Q: The target is Tetracyclin repressor-like C-terminal domain-containing protein, with this sequence: MPQIESSMPRFHQPLQLARNTAVEADDGYLALREDAVAAHGRFAALIQSILDKGVDNGELQPDMGTEAVASFIVSSIEGGVMSSRLTQDNKHVEFVIQHIGLVLSAYKIRD

The starting binder is a nanobody, numbered sequentially along its chain: QVQLVESGGGLVQPGGSLRLSCAASRSIPDDLAVGWYRQAPGKERESVASHLLGYAAVYADSVKGRFTISRDNAKNTVYLQMNSLKPEDTAVYYCTTFDILSGERSWGQGTQVTVSS

Backbone model:
């Protein structure tokens, strides 16, 4: 049985769908909303933990503000996914990833 | 400076399936993006699938429903399952990763997939 990675657009769910499923505690809407909130939180926390490791390892500047930079990274990825879906072209999420790299270069500890 | 080695390409009939593998020389669970690009003759390289760290996969519209990206962190390996292959899928497929801390994207050497009509 093929394993299809979820194509569910957690960032793109229609408000109508969200409203219609809010009533069933164990069904799709509450599970989708809670799953979406949890997935967002896990993504942000994981990014921050990676940045914190970079600071602890002496690779990134200790005063960069890892929570704020992680928030920027997550928001940018979410926007890139939205733009890619709107234009049906994955280049937008790839542009975001590239520019995340440029932002992080400003916080690297120089050789 | 991760080394990426793709395998699993080959010649397949339309409607057939292939599974591409990409072995990484280091642990990649913290890479922001792991994924696959492809380049057909005379065309620009294009993103096919990306698995974003702690998030769902993103696919090119042309492959949605047919291709599935997955990863096995214990083996430092990324997979692309390609089903219902079409002649238009003929290309060299490249594995790629993006390391947050270095800010660098790494590329494999590529593996040829040919779907013969």
């Amino acid at each position: 049985m093929p394993q299809i990675e979820s194509s569910m657009p957690r960032f793109h769910q229609p408000l109508q769908l969200a409203r219609n499923t809010a009533v069933e505690a164990d069904d799709g809407y509450l599970a989708l909303r809670e799953d979406a909130v949890a997935a967002h939180g896990r993504f942000a926390a994981l990014i921050q933990s990676i940045l914190d490791k970079g600071v602890d390892n002496g690779e990134l500047q200790p005063d960069m503000g890892t929570e704020a930079v992680a928030s920027f990274i997550v928001s940018s990825i979410e926007g890139g996914v939205m733009s890619s879906r709107l234009t049906q072209d994955n280049k937008h999420v790839e542009f975001v990833i590239q520019h995340i790299g440029l932002v992080l270069s400003a916080y690297k500890i120089r050789d | 400076q991760v080394q990426l080695v793709e395998s699993g390409g080959g010649l397949v009939q339309p409607g057939g399936s292939l599974r591409l593998s990409c072995a990484a020389s280091r642990s990649i669970p913290d890479d922001l993006a792991v994924g696959w690009y492809r380049q057909a003759p005379g065309k620009e390289r294009e993103s096919v699938a990306s698995h974003l760290l702690g998030y769902a996969a993103v696919y090119a519209d042309s492959v949605k429903g047919r291709f599935t990206i997955s990863r096995d962190n214990a083996k430092n390996t990324v997979y692309l399952q390609m089903n219902s292959l079409k002649p238009e899928d003929t290309a060299v497929y490249y594995c790629t990763t993006f390391d947050i801390l270095s800010g660098e994207r790494s590329w494999g050497q590529g593996t040829q997939v040919t779907v013969s009509s």

A: All structures and binding outcomes here are computed predictions, not experimental measurements.

Q: Binder D30 touches target I50 and forms a salt bridge with K53, while binder Y59 grazes target N90. Would D30E/Y59R change binding?

A: Yes, it is predicted to bind much more weakly. No reliable pose emerges, so contacts cannot explain why.

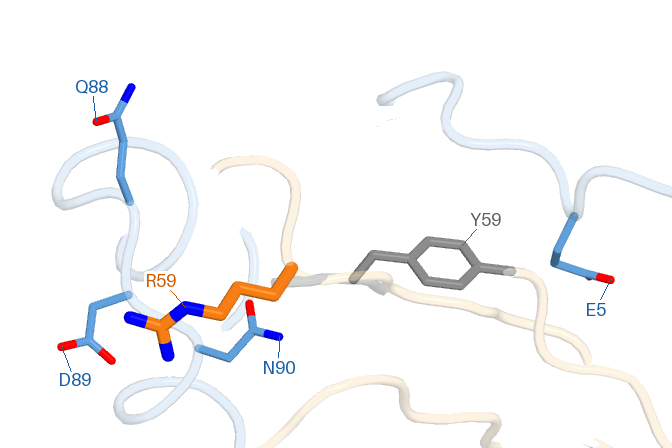
Y59R overlaid on the earlier pose near target Q88, D89 and N90, with the old side chain gray, the new orange and target residues blue. Dashes in these pictures mark polar contacts in a single prediction; some don't hold up in repeat predictions, and the text doesn't count them.

Q: Binder V58 rests on target V81, and binder G103 skims target G101. Does V58L/G103A improve binding?

A: Yes, predicted binding improves, making this the running best. L58 keeps the V81 contact, and A103 meets target G101 and L104. Binder Y59 gains a backbone hydrogen bond to target N90, though binder D30 loses its salt bridge. Either larger side chain may fill spare space.

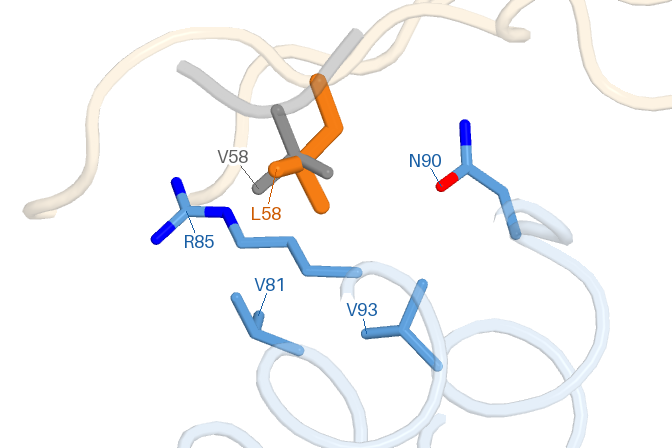
V58L beside target V81, R85, N90 and V93.

Q: Binder L53 touches target L46, while binder A56 has no steady partner. Would L53P/A56P outcompete the running best?

A: No, it is predicted to lose badly, with no dependable pose. Proline restricts the backbone and may distort the binder's CDR2 loop.

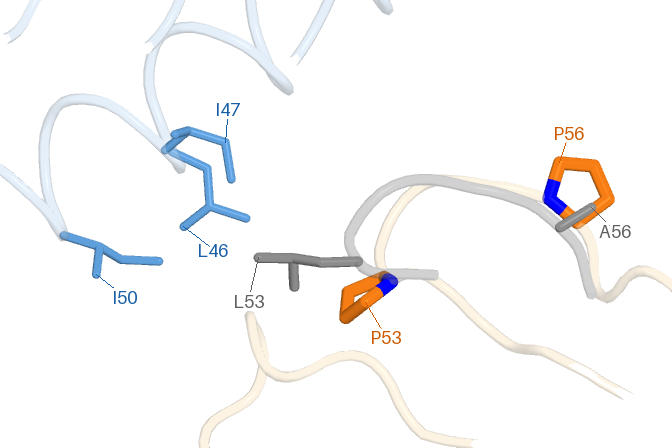
L53P/A56P overlaid on the earlier pose near target L46, I47 and I50.

Q: Binder Y55 lies against target F43, I77 and V81 and hydrogen-bonds to E78. Is complex formation favoured by L53P/Y55L, which also replaces the leucine touching target L46?

A: It is strongly disfavoured in the prediction, and the pose is uncertain. L53P is a suspect shared with the previous variant, but is never tried alone.

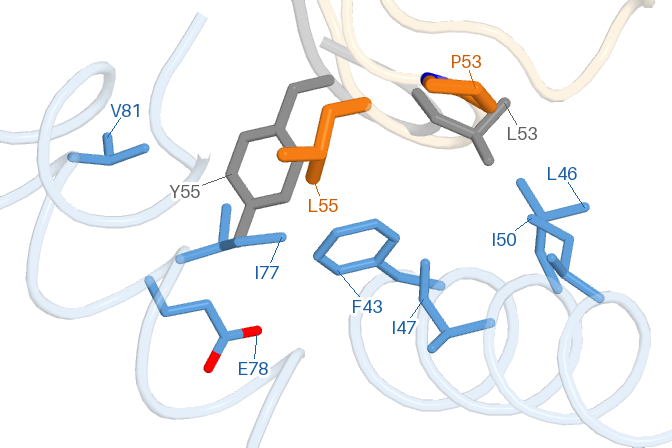
L53P/Y55L with target F43, L46, I77, E78 and V81.

Q: Binder P29 has no stable contact, and binder G54 brushes target F43. How does P29D/G54V compare with the running best?

A: It is predicted to outperform it and is carried forward. D29 makes no steady contact, but V54 nestles against target F43, I47 and I77. Binder L58 and I100 gain contacts with target V93 and L104, respectively. Covering more hydrophobic surface plausibly helps, though D29 could contribute indirectly.

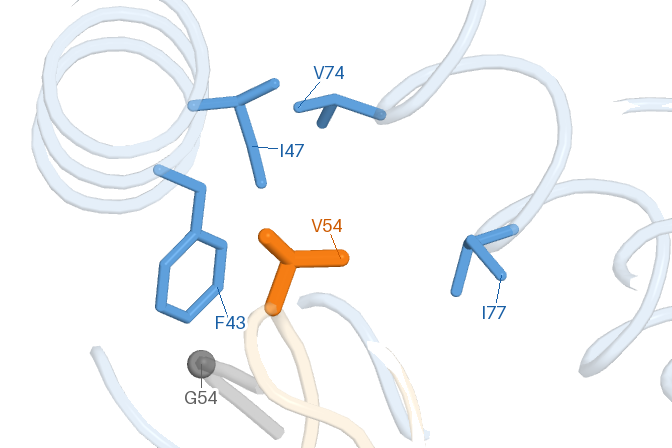
G54V among target F43, I47, V74 and I77.

Q: Binder F98 sits on target I97 and G101, and binder R105 forms a salt bridge with target E94. Is binding diminished by F98Y/R105K?

A: Yes, predicted binding falls sharply. Y98 keeps I97 and hydrogen-bonds to the G101 backbone, but K105 has no steady partner, and binder Y37 stops packing against E94. Lysine preserves the charge but may lack arginine's reach.

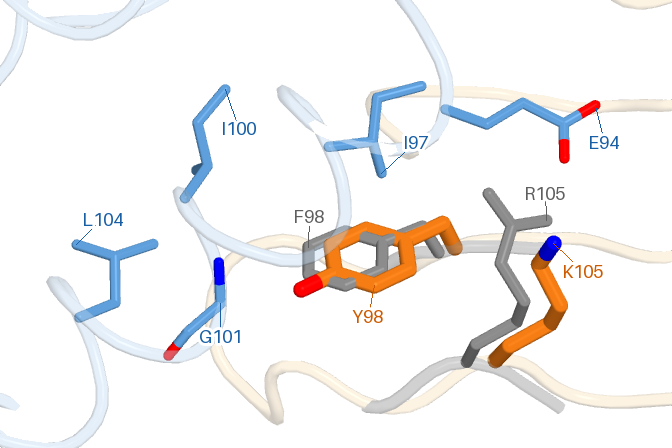
F98Y/R105K near target E94, I97 and G101.

Q: Binder D30 touches target I50, and binder L53 touches target L46 and I47. Would D30N/L53G bind any differently?

A: Yes, far more weakly, as modelled. N30 keeps I50, but G53 makes no lasting contact, and binder V54 loses target F43. Removing the leucine probably uncovers hydrophobic surface and loosens the loop.

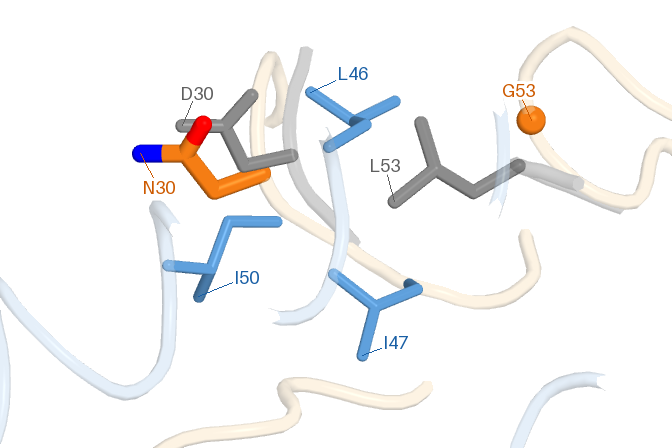
D30N/L53G beside target L46, I47 and I50.

Q: Binder L32 contacts target I100, while the binder's own I100 contacts target I50 and L104. Does L32T/I100A improve binding?

A: No, predicted binding is much worse. There is no trustworthy pose, but shrinking both hydrophobic side chains could leave gaps against the target's helices.

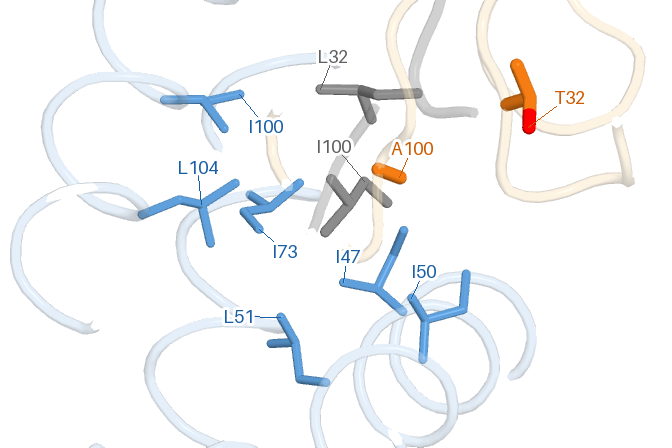
L32T/I100A overlaid on the earlier pose near target I50, I100 and L104.

Q: Binder D30 rests on target I50, and binder Y55 now touches target V81 and hydrogen-bonds to R85. Would D30S/Y55L outcompete the running best?

A: No, it is expected to lose. S30 retains I50, while L55 touches target F43 instead of V81 and R85. Binder L101 also loses target L60. The lost contacts may matter, but neither replacement can be singled out.

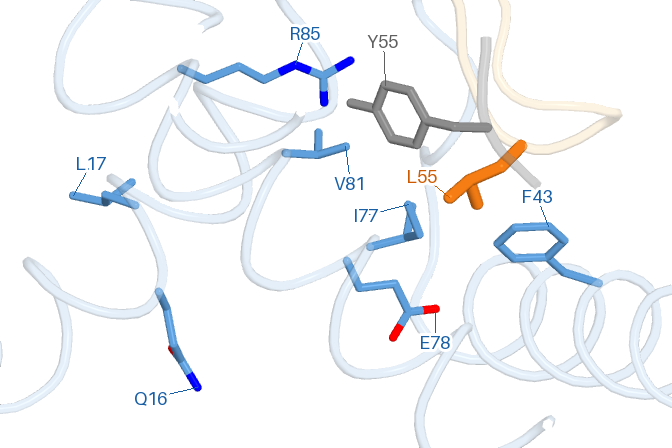
Y55L with target F43, V81 and R85.

Q: Binder L53 covers target L46 and I47, and binder Y55 engages target V81 and R85. Is complex formation favoured by L53W/Y55D?

A: It is predicted to be heavily disfavoured. The binder shifts, with W53 against target I47, I77 and I97, and D55 only skimming target S6 through P9. Binder D30, L32 and Y37 lose earlier packing, suggesting that tryptophan's bulk may displace the interface.

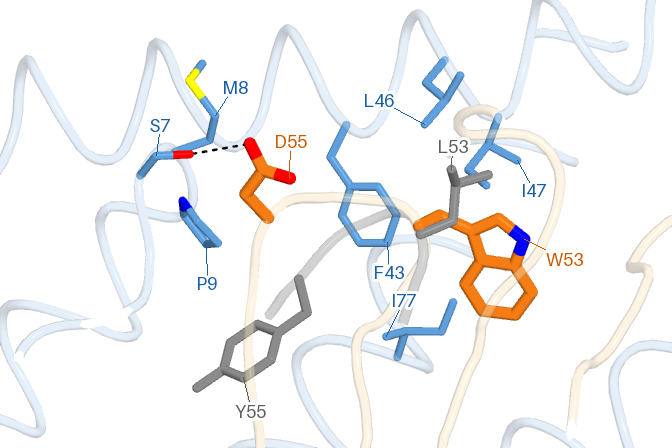
L53W/Y55D near target S7, M8, P9, I47 and I77.

Q: Binder L32 meets target I100, and binder Y55 meets target V81 and R85. How does L32F/Y55E compare with the running best?

A: It is predicted to underperform by a wide margin. In a shifted pose, F32 reaches target F43, I47, I73, I77 and I97, while E55 grazes target R19. Binder L53, I100 and A103 lose contacts, and binder K64 approaches the similarly charged target R85. The ring may fit only at its neighbours' expense.

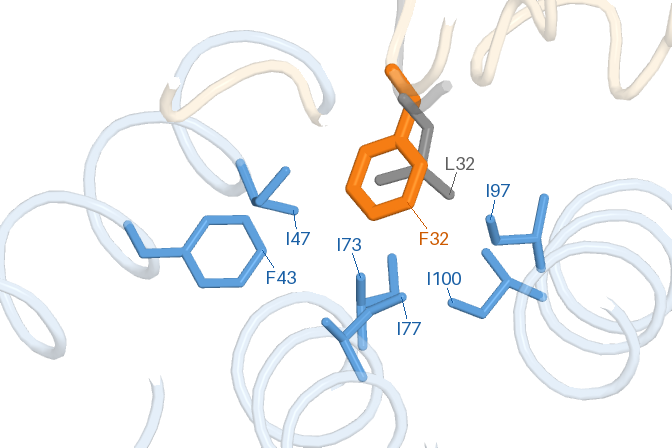
L32F among target F43, I47, I73, I77 and I97.

Q: Binder L58 leans on target V93, and binder F98 on target I97 and G101. Is binding diminished by L58I/F98L?

A: Yes, greatly, according to the prediction. I58 touches target V81 and N90 instead, and L98 keeps only I97. Both remain hydrophobic, so shape probably matters at one or both positions.

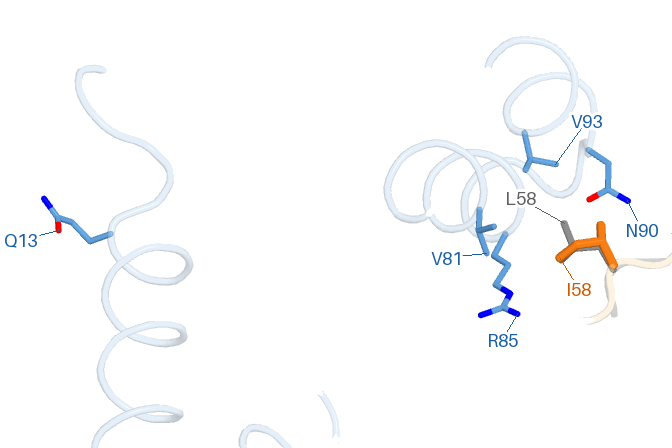
L58I beside target V81, N90 and V93.

Q: Binder V54 contacts target F43, I47 and I77, and binder S102 makes a backbone hydrogen bond to target K108. Would V54D/S102H change binding?

A: Yes, it is expected to weaken. H102 preserves the backbone bond, but D54 merely brushes target L46. The likely cost is placing a charge at a hydrophobic patch.

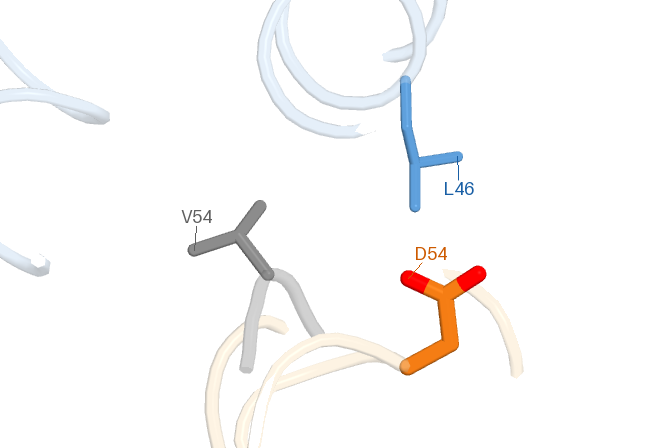
V54D near target L46, with the old binder overlaid on the new pose.

Q: Binder Y59 has a backbone hydrogen bond to target N90, and binder R105 pairs with target E94. Does Y59G/R105S improve binding?

A: No, it makes predicted binding far worse. G59 hardly reaches N90, and S105 has no stable contact. Losing the salt bridge again accompanies a large drop, although glycine's flexibility may also hurt.

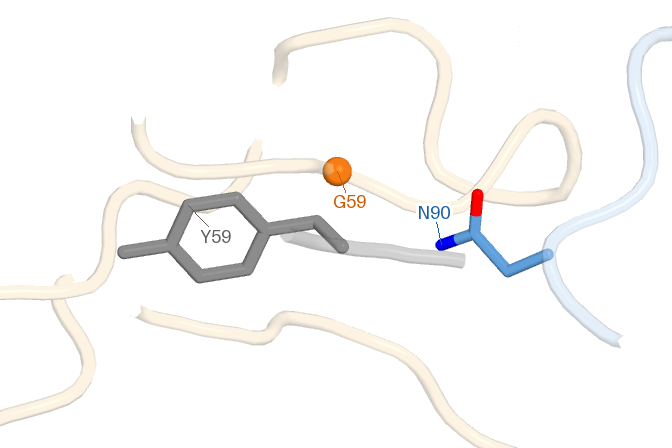
Y59G beside target N90.

Q: Binder L32 touches target I100, and binder L58 touches target V93. Would L32Y/L58V outcompete the running best?

A: No, it is predicted to fall far behind, without a reliable pose. Valine at 58 allows a defined pose in the starting binder, so the bulky tyrosine is the likelier cause.

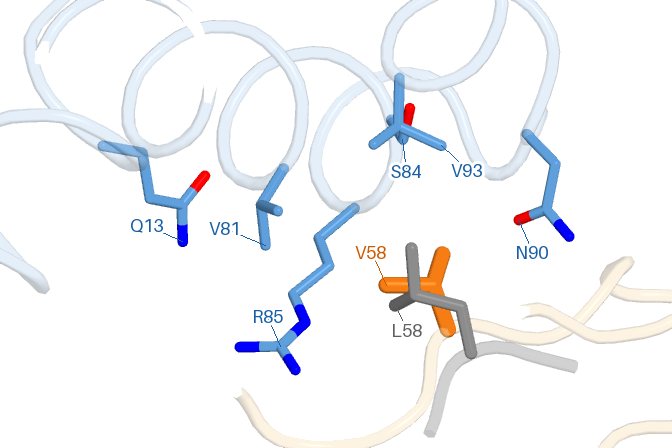
L58V near target V81, N90 and V93.

Q: Binder V54 sits against target F43, I47 and I77, and binder L101 against target I50, G54 and L60. Is complex formation favoured or disfavoured by V54P/L101H?

A: Neither; predicted binding is about the same, so the running best stays. P54 keeps only F43. H101 contacts target I50, K53, G54 and E59, hydrogen-bonding to E59 and the backbones of I50 and G54. These bonds may offset the lost packing.

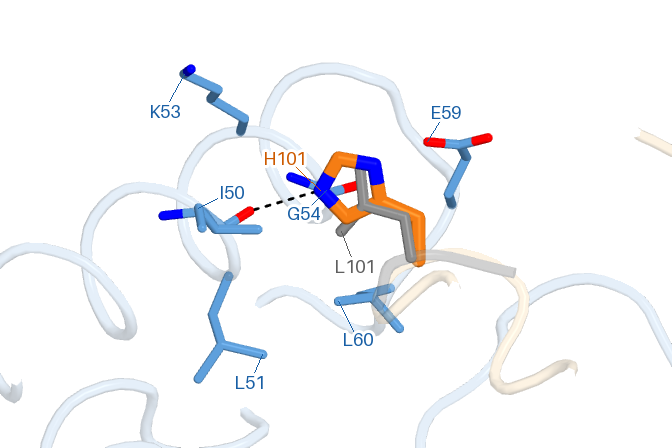
L101H with target I50, K53, G54, E59 and L60.

Q: Binder L53 touches target L46 and I47, and binder A103 touches target G101 and L104. How does L53I/A103Q compare with the running best?

A: It is expected to perform much worse. I53 trades I47 for target F43. Q103 adds target K108, but binder S102 loses its bond to that lysine, and binder F98 loses target G101. Glutamine may crowd the CDR3 loop, or isoleucine's branching may fit poorly.

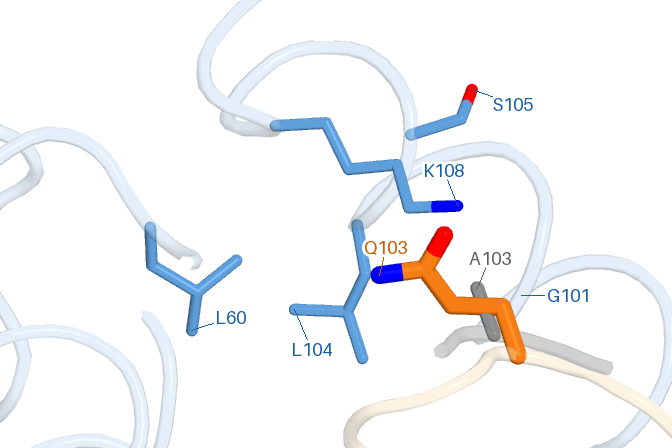
A103Q near target G101, L104 and K108.

Q: Binder S50 grazes target E94, while binder Y55 contacts target V81 and R85. Is binding diminished by S50T/Y55N?

A: No, predicted binding is essentially unchanged, and the running best stays. T50 hydrogen-bonds to E94, N55 has no steady contact, and binder L52 gains target I77 and V93. Those gains may compensate for losing the tyrosine.

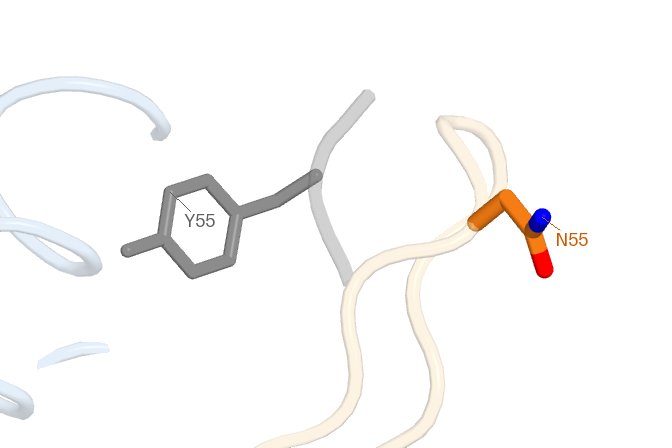
Y55N with the old binder overlaid on the new pose and no target residue close enough to show.

Q: Binder A33 skims target I97, and binder L101 contacts target I50, G54 and L60. Would A33L/L101K bind any differently?

A: Yes, it is predicted to bind more strongly and becomes the running best. L33 settles against I97, and K101 lies along target I50, K53 and G54. Binder L32 moves from target I100 to I97, and binder F98 picks up target I100. Fuller packing around I97 may help, as may lysine's long chain at the patch's polar edge.

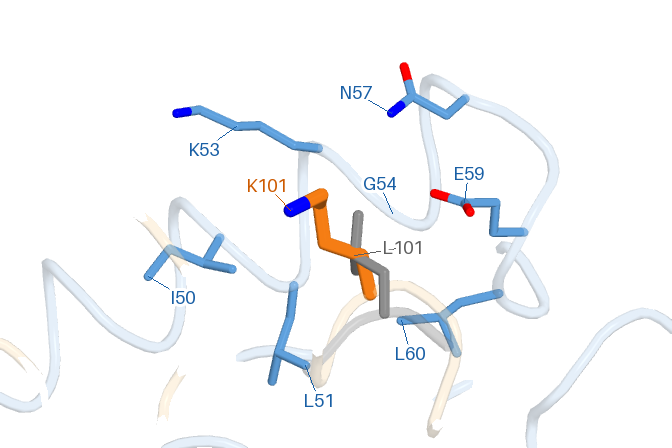
L101K beside target I50, K53, G54, E59 and L60.

Q: Which design is best overall?

A: The one carrying P29D/A33L/G54V/V58L/L101K/G103A, which has a confidently modelled interface and is predicted to bind far better than the start: QVQLVESGGGLVQPGGSLRLSCAASRSIDDDLLVGWYRQAPGKERESVASHLLVYAALYADSVKGRFTISRDNAKNTVYLQMNSLKPEDTAVYYCTTFDIKSAERSWGQGTQVTVSS

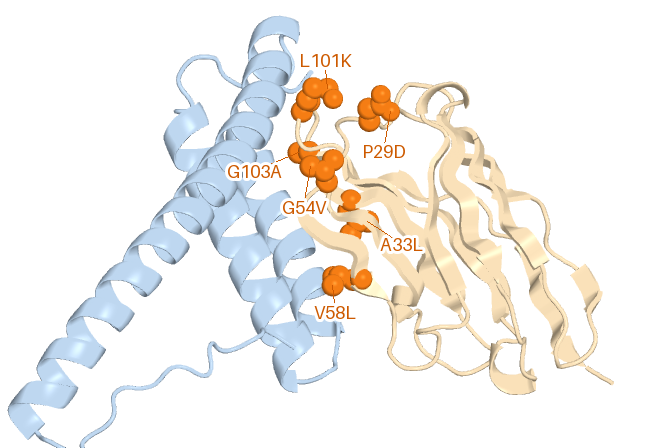
The final complex, with the target pale blue, the binder pale orange and side chains that differ from the start as orange spheres.

Q: What does this target want from a binder?

A: The predictions favour closely fitting hydrophobic side chains against its helices, though the paired replacements leave individual contributions uncertain. Binder L53 and I100 cover the patch around target I47 and I50, binder L32, L33 and F98 surround target I97, and binder L52 and L58 meet target V93. On the binder, valine appears to suit position 54, and a small alanine suits 103.

The favoured polar links join binder R105 and Y37 to target E94, and binder D30 to target K53, with backbone bonds from binder Y59 and S102 to target N90 and K108. Binder position 101 accepts lysine or histidine, and Y55 can give way to asparagine, at least alongside S50T.

In the binder, the predictions argue against aromatic rings at 32, replacing L53 or R105, and acidic residues at 54 or 55. Even conservative replacements deserve caution, and extra contacts at one position seem to offer little when they disturb the surrounding fit.